Tuning a nanobody against a cyanobacterial ricin B lectin domain

A surface that mixes positive charge with exposed hydrocarbon poses an awkward problem: a binder has to cover the greasy parts without leaving charged groups stranded away from water or a partner. The site here, on a ricin B lectin domain-containing protein from unclassified Cyanobacteriota, combined arginines, leucines and loops rich in small residues. All structures and binding outcomes described here were computed, and none was measured.

Target sequence: MKQKHFLLLSSTASLAVIVLTAGQALADAGFRPLINNKANLVTPDGRCVTANGSVNANGSLVRLEECYPSNTPRSQNQQWQYNPQTQSLQSRGGKCITARGSAPQSRTIELWDCNNNPNQKWVHQGERLSSDNVRGLAGLCLDAKPDIYDAPLRLRACQRKNPNQQFYGQELVTAK

Starting nanobody sequence: EVQLVESGGGLVQAGGSLRLSCVASGIIVEDEIIAWYRQPPGNERDWVATIIDDELAYADSVKGRFTVSRDNAKNTLYLQMNSLEPEDTATYYCWDANNLIWGQGTLVTVSS

The two are predicted to dock like this:
Amino acid sequence: MKQKHFLLLSSTASLAVIVLTAGQALADAGFRPLINNKANLVTPDGRCVTANGSVNANGSLVRLEECYPSNTPRSQNQQWQYNPQTQSLQSRGGKCITARGSAPQSRTIELWDCNNNPNQKWVHQGERLSSDNVRGLAGLCLDAKPDIYDAPLRLRACQRKNPNQQFYGQELVTAK
Amino acid sequence: EVQLVESGGGLVQAGGSLRLSCVASGIIVEDEIIAWYRQPPGNERDWVATIIDDELAYADSVKGRFTVSRDNAKNTLYLQMNSLEPEDTATYYCWDANNLIWGQGTLVTVSS
Repeated sequence: MKQKHFLLLSSTASLAVIVLTAGQALADAGFRPLINNKANLVTPDGRCVTANGSVNANGSLVRLEECYPSNTPRSQNQQWQYNPQTQSLQSRGGKCITARGSAPQSRTIELWDCNNNPNQKWVHQGERLSSDNVRGLAGLCLDAKPDIYDAPLRLRACQRKNPNQQFYGQELVTAK
Repeated sequence: EVQLVESGGGLVQAGGSLRLSCVASGIIVEDEIIAWYRQPPGNERDWVATIIDDELAYADSVKGRFTVSRDNAKNTLYLQMNSLEPEDTATYYCWDANNLIWGQGTLVTVSS
């Protein structure tokens, strides 16, 4: 078991016991590049999770697009940060990836005000679970609609080997 | 007003079966993401099963024993529980993910 909280080394005699849980550390493994940094959230075939619209507006659809170099304007829409405390994925505009809508739209993934509700909580299944599935609302997984290049994201039953359900954090890349 | 009312809980011997119902009002269950959760005594609520469109999702602990179904004419979800084990003892809740609404729960006790 790995202790995730830092240990204080030496300086004051403070007993700062920081206890890390193994389960939380492993659940966040694929989101690690997004913690304390902005990064891309990518699929195995090299597409990027992207806010289609303003990064600071409620209702911006979240879909896949080609990944843009970090020094381009569109890259702002592909930069995410993960907050392990709220389990939220946040845009550069401070909005949260959110499962919204009623059927057939009840599976729409959009930006919305961060409110710590269950429809904004995302947990990466980690390398220990041998899956890049992202589990969200009601035991469902983040899913890219198949057979569409700019695939809108949605919720579906988790399928461990489905490439449309594999997402992981990746450091930003600059153009040459 | 959205309401979910669970029923069908009770005492059952291990190896037995039980069917729970979740009757909804104020929503159309066919249009919603609705899930079953359970709360064992002294523990947190655990996800059990979800229905979304034509897809069914189950927690590993209940796969092959529990089945979710929907009766759209009655605006009702069902949880069919077979091969019950004492570890299935819990209060069972249905939950509407779209409106973030819980039912009041129905207690299932599985005796050894």

Residues are numbered sequentially along each chain, not by an antibody scheme. Each trial mutated the parent sequence, meaning the best design up to that point.

The first trial changed the binder's Asn98 to Asp in CDR3, where the asparagine had hydrogen-bonded to the backbone of the target's Gly101. Predicted affinity following the mutation turned out far lower, and no reliable binding pose emerged. One possible reason was the addition of negative charge to a binder already carrying Asp31 and Glu32 in CDR1.

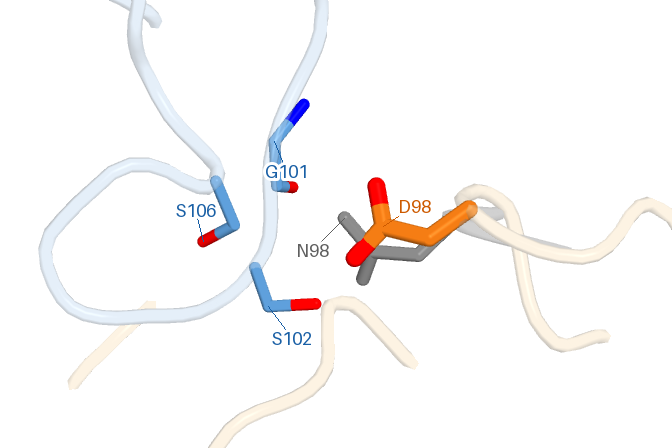
Asn98 to Asp, overlaid on the parent pose near target Gly101, Ser102 and Ser106, with the old side chain gray, the new one orange and the target blue. Only one of the repeated predictions is pictured each time, with dashes for its possible hydrogen bonds; the text counts only contacts that most of the models share.

Next came Asp31 to Leu. This CDR1 aspartate had rested against the target's Ala103, with a hydrogen bond between their backbones. Checked in silico, the mutation looked like a large downgrade. The model could not place the variant with confidence. Since leucine could in principle make the same backbone bond, the cause may have been the loss of a small, polar side chain.

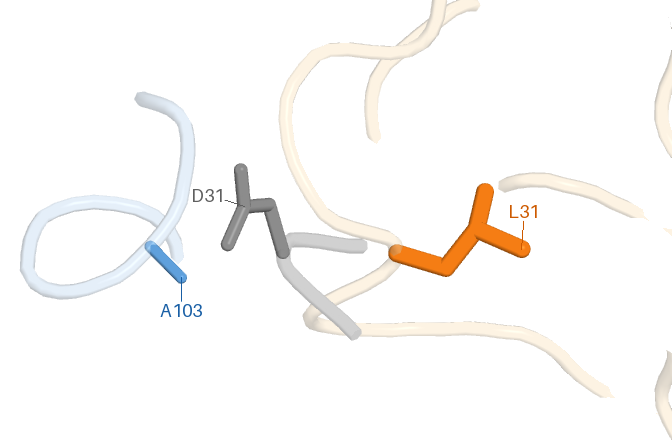
Asp31 to Leu, overlaid on the parent pose beside target Ala103.

In CDR2, Ile52 to Val altered a residue that had lain against the target's Arg107, Leu140 and Leu155. With valine in place, the target was predicted to be engaged far worse than by the parent sequence. No dependable pose was found, perhaps because valine, one carbon shorter, could not fill the space.

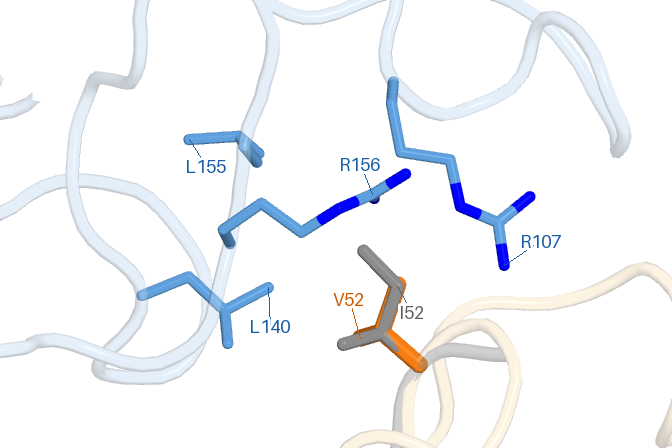
Ile52 to Val, overlaid on the parent pose among target Arg107, Leu140, Leu155 and Arg156.

Asn98 to Arg again replaced the binder's hydrogen-bonding partner for target Gly101. For binding, the mutation was computed to be detrimental. The arginine leaned on the target's Ser102 and the hydrogen bond was gone. A positive side chain was plausibly a poor match for a region with arginines of its own.

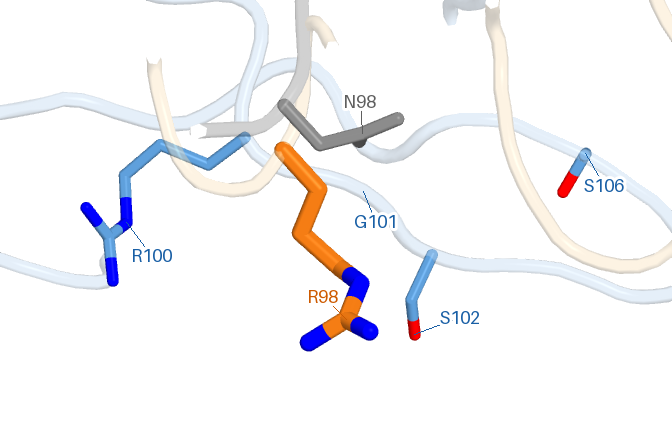
Asn98 to Arg near target Arg100, Gly101, Ser102 and Ser106.

Ile52 to Leu reshaped the side chain that met target Arg107, Leu140 and Leu155. Taken alone, this variant was expected to bind about as tightly as the parent sequence, which was retained. Leucine held on to Arg107 and Leu140 but not Leu155, and the salt bridge from binder Asp53 to target Arg156 disappeared. Set beside valine, this suggested that size mattered more here than branching.

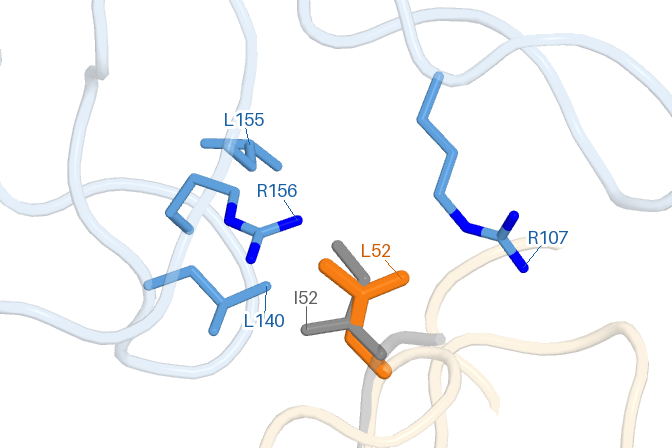
Ile52 to Leu among target Arg107, Leu140, Leu155 and Arg156.

Glu32 to Leu changed a CDR1 residue that had only grazed the target's Arg107. The variant was predicted to bind far less tightly than the parent sequence, and its placement was uncertain. So faint a contact did not explain the loss, although a hydrophobic group may have been unwelcome at the rim of the interface.

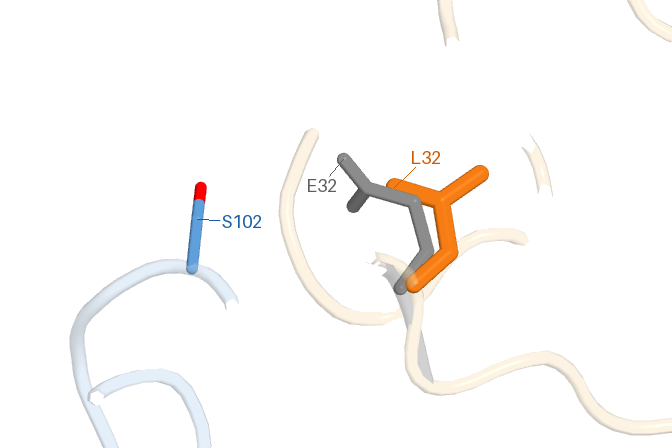
Glu32 to Leu, overlaid on the parent pose near target Ser102.

The following trial combined Glu32 to His with Asn98 to Asp, replacing the binder's light touch on target Arg107 and its hydrogen bond to Gly101. Modelled affinity turned out higher, and the double mutant became the parent sequence. Both new residues merely brushed the target's Ala103, so direct contacts did not account for the gain. Asp98 alone had fared badly, showing that its effect depended on position 32. Perhaps removing one negative charge made room for another, but His32 was never tested alone.

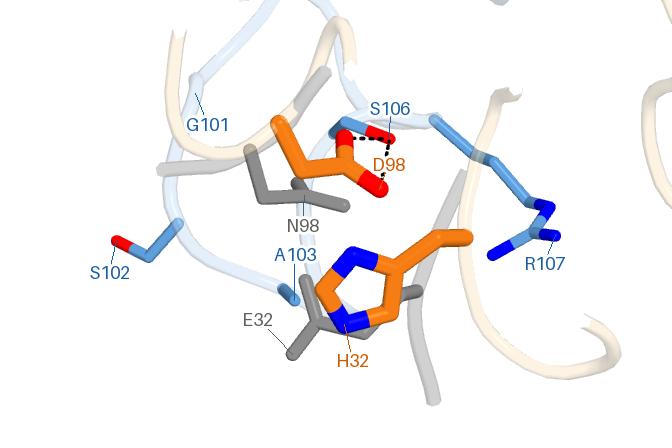
Glu32 to His and Asn98 to Asp near target Gly101, Ser102, Ala103, Ser106 and Arg107.

His32 to Phe then swapped the ring that skimmed target Ala103. In silico, this looked like a severe downgrade, with no convincing pose. Leucine and phenylalanine had now both done poorly where glutamate and histidine were accommodated, suggesting that the position needed a polar side chain.

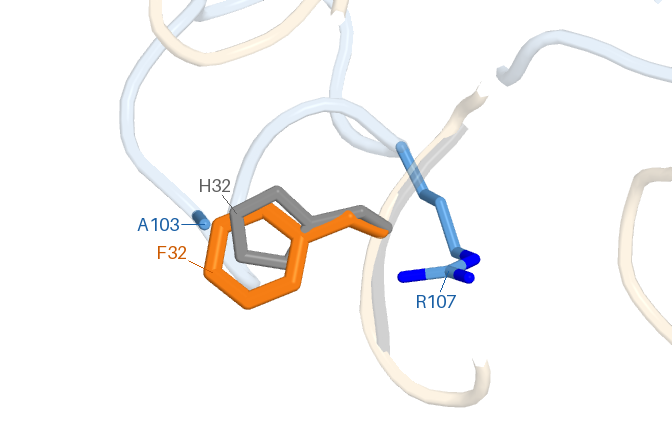
His32 to Phe, overlaid on the parent pose near target Ala103 and Arg107.

In CDR3, Leu100 to Phe replaced a residue that, in the current parent sequence, sat against the target's Pro118. With phenylalanine in place, the target was predicted to be engaged better, and the mutation was carried forward. The ring spread across the target's Asn117, Pro118 and Asn119. Aromatic faces often stack well on proline, and the broader coverage probably helped.

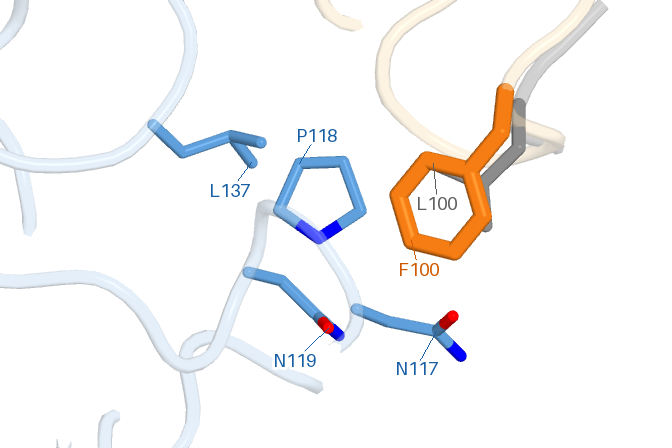
Leu100 to Phe beside target Asn117, Pro118, Asn119 and Leu137.

Another trial paired Ile33 to Tyr in CDR1 with Thr50 to Phe in CDR2. The isoleucine had contacted target Arg107 and Leu140, while the threonine had touched Leu140 and hydrogen-bonded to the backbone of Ala138. For binding, the pair was computed to be strongly detrimental, leaving no trustworthy pose. Crowding around Leu140 and loss of the threonine hydroxyl were both plausible causes, and neither mutation could be blamed individually.

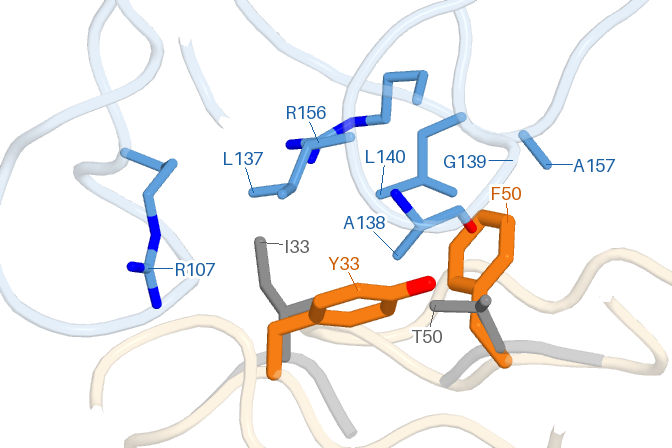
Ile33 to Tyr and Thr50 to Phe, overlaid on the parent pose near target Arg107, Ala138, Leu140 and Arg156.

Asp31 to Leu was tried again in the updated binder, where the aspartate lightly touched target Ala103, Pro104 and Arg107. This variant was expected to bind far less tightly than the parent sequence. Leucine found no stable contact, and the bridge between binder Asp53 and target Arg156 was lost. That bridge had also vanished at little cost with Leu52, so the likelier lesson was that position 31 preferred aspartate's charge or polarity.

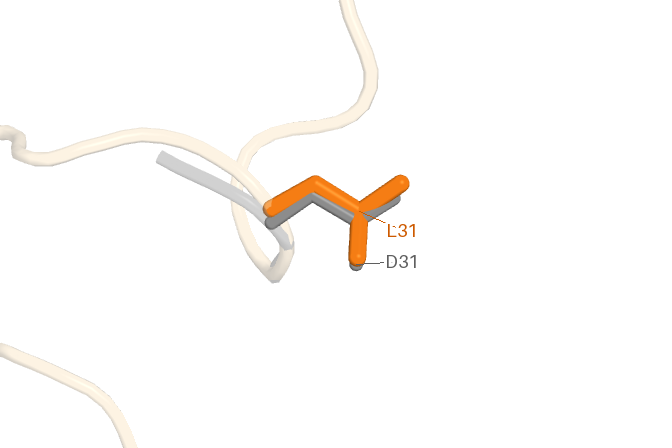
Asp31 to Leu, with the parent binder overlaid on the variant's pose and no target residue near enough to draw.

Leu56 to Phe enlarged a CDR2 residue that had just reached the target's Ala157. The variant was predicted to bind about as tightly as the parent sequence and was not adopted. The ring made the same marginal contact, while binder Asp53 again let go of target Arg156. Extra bulk apparently found little to cover here.

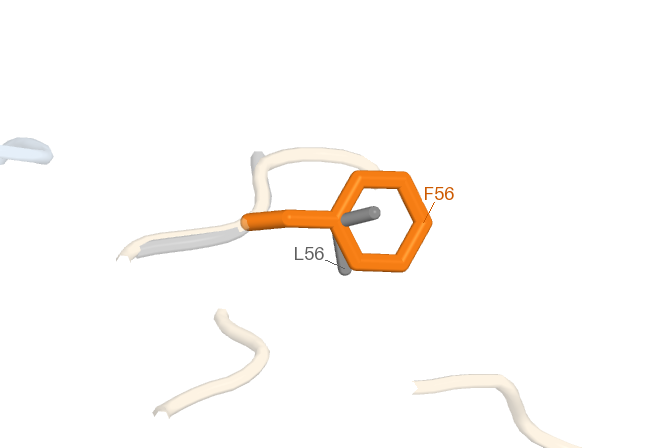
Leu56 to Phe, with no target residue near enough to draw.

Phe100 to Ile exchanged the binder's ring lying over target Asn117, Pro118 and Asn119. Computed affinity following the mutation turned out lower. Isoleucine touched only Pro118, as leucine had, supporting the inference that this loop rewarded a broad, flat side chain.

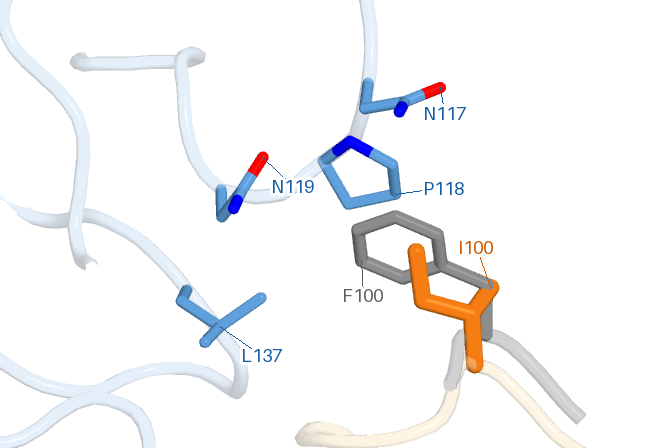
Phe100 to Ile beside target Asn117, Pro118, Asn119 and Leu137.

Asp98 to Phe replaced a binder residue that by now formed a salt bridge with the target's Arg107. Checked in silico, it looked like an upgrade, and it entered the parent sequence. The ring nestled against the target's Arg100, Ser102, Ala103 and Pro104. Binder Asp53 left Pro104 and Arg156 to pair with Arg107, while binder His32 gained contact with Pro104 and Ile52 with Arg107. The likely benefit was that an uncharged ring covered the loop while another acid took over the salt bridge.

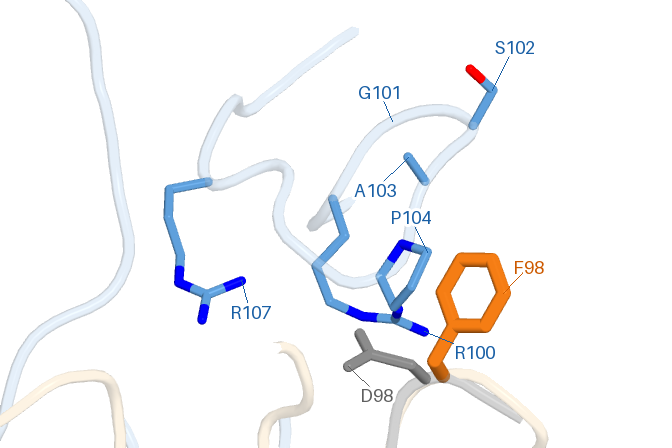
Asp98 to Phe among target Arg100, Gly101, Ser102, Ala103, Pro104 and Arg107.

Asp53 to Glu was then combined with Ala97 to Ser. The CDR2 aspartate had paired with target Arg107, and the CDR3 alanine had rested on Leu137 while its backbone hydrogen-bonded to target Arg100. With both in place, the target was predicted to be engaged far worse, and no pose was well supported. The longer acid may have misaligned the salt bridge, or the hydroxyl may have suited Leu137 poorly; the trial could not separate them.

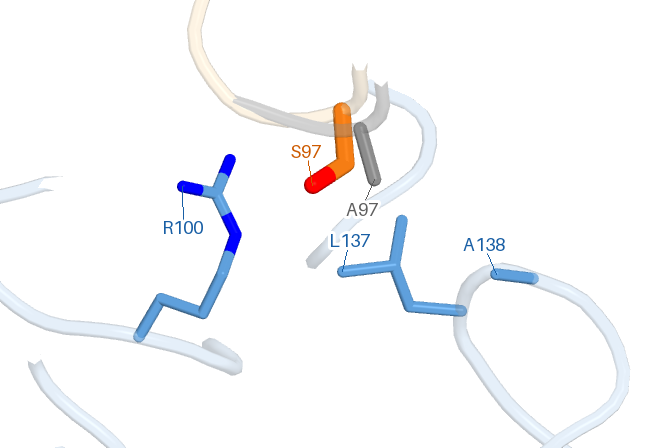
Ala97 to Ser, overlaid on the parent pose near target Arg100, Leu137 and Ala138.

The best design overall differed from the start by Glu32 to His, Asn98 to Phe (by way of Asp) and Leu100 to Phe. It was predicted to bind far better than the starting nanobody, with a confidently modelled interface.

Final nanobody sequence: EVQLVESGGGLVQAGGSLRLSCVASGIIVEDHIIAWYRQPPGNERDWVATIIDDELAYADSVKGRFTVSRDNAKNTLYLQMNSLEPEDTATYYCWDAFNFIWGQGTLVTVSS

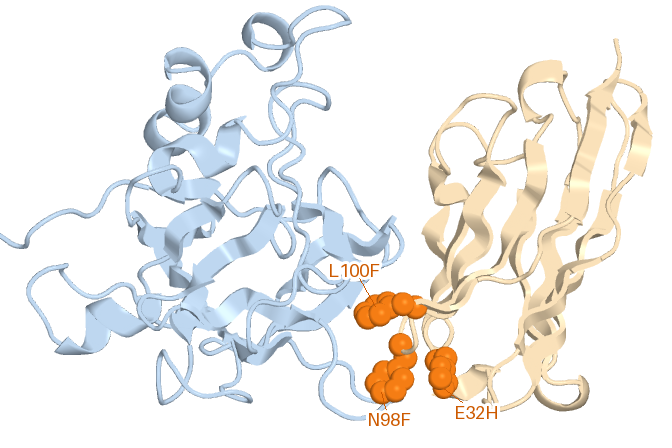
The final complex, with the target pale blue, the binder pale orange and the side chains that differ from the start as orange spheres.

The predictions favored aromatic rings at binder positions 98 and 100, covering the target's Arg100 to Pro104 loop and Asn117 to Asn119 loop, respectively. They also favored polar residues at 31 and 32, and a side chain the size of isoleucine or leucine at 52, against target Leu140. In the final model, binder Asp53 and Glu55 supplied acids for target Arg107 and Arg156. Binder Trp47 and Thr50 hydrogen-bonded to the backbone of target Ala138, while binder Trp95 and Ala97 covered Leu137, although none of these six was varied alone.

The predictions argued against hydrophobic residues at binder positions 31 and 32, valine at 52, isoleucine at 100, and either arginine at 98 or aspartate there while Glu32 remained. They also disfavored Tyr33 together with Phe50, and Glu53 together with Ser97.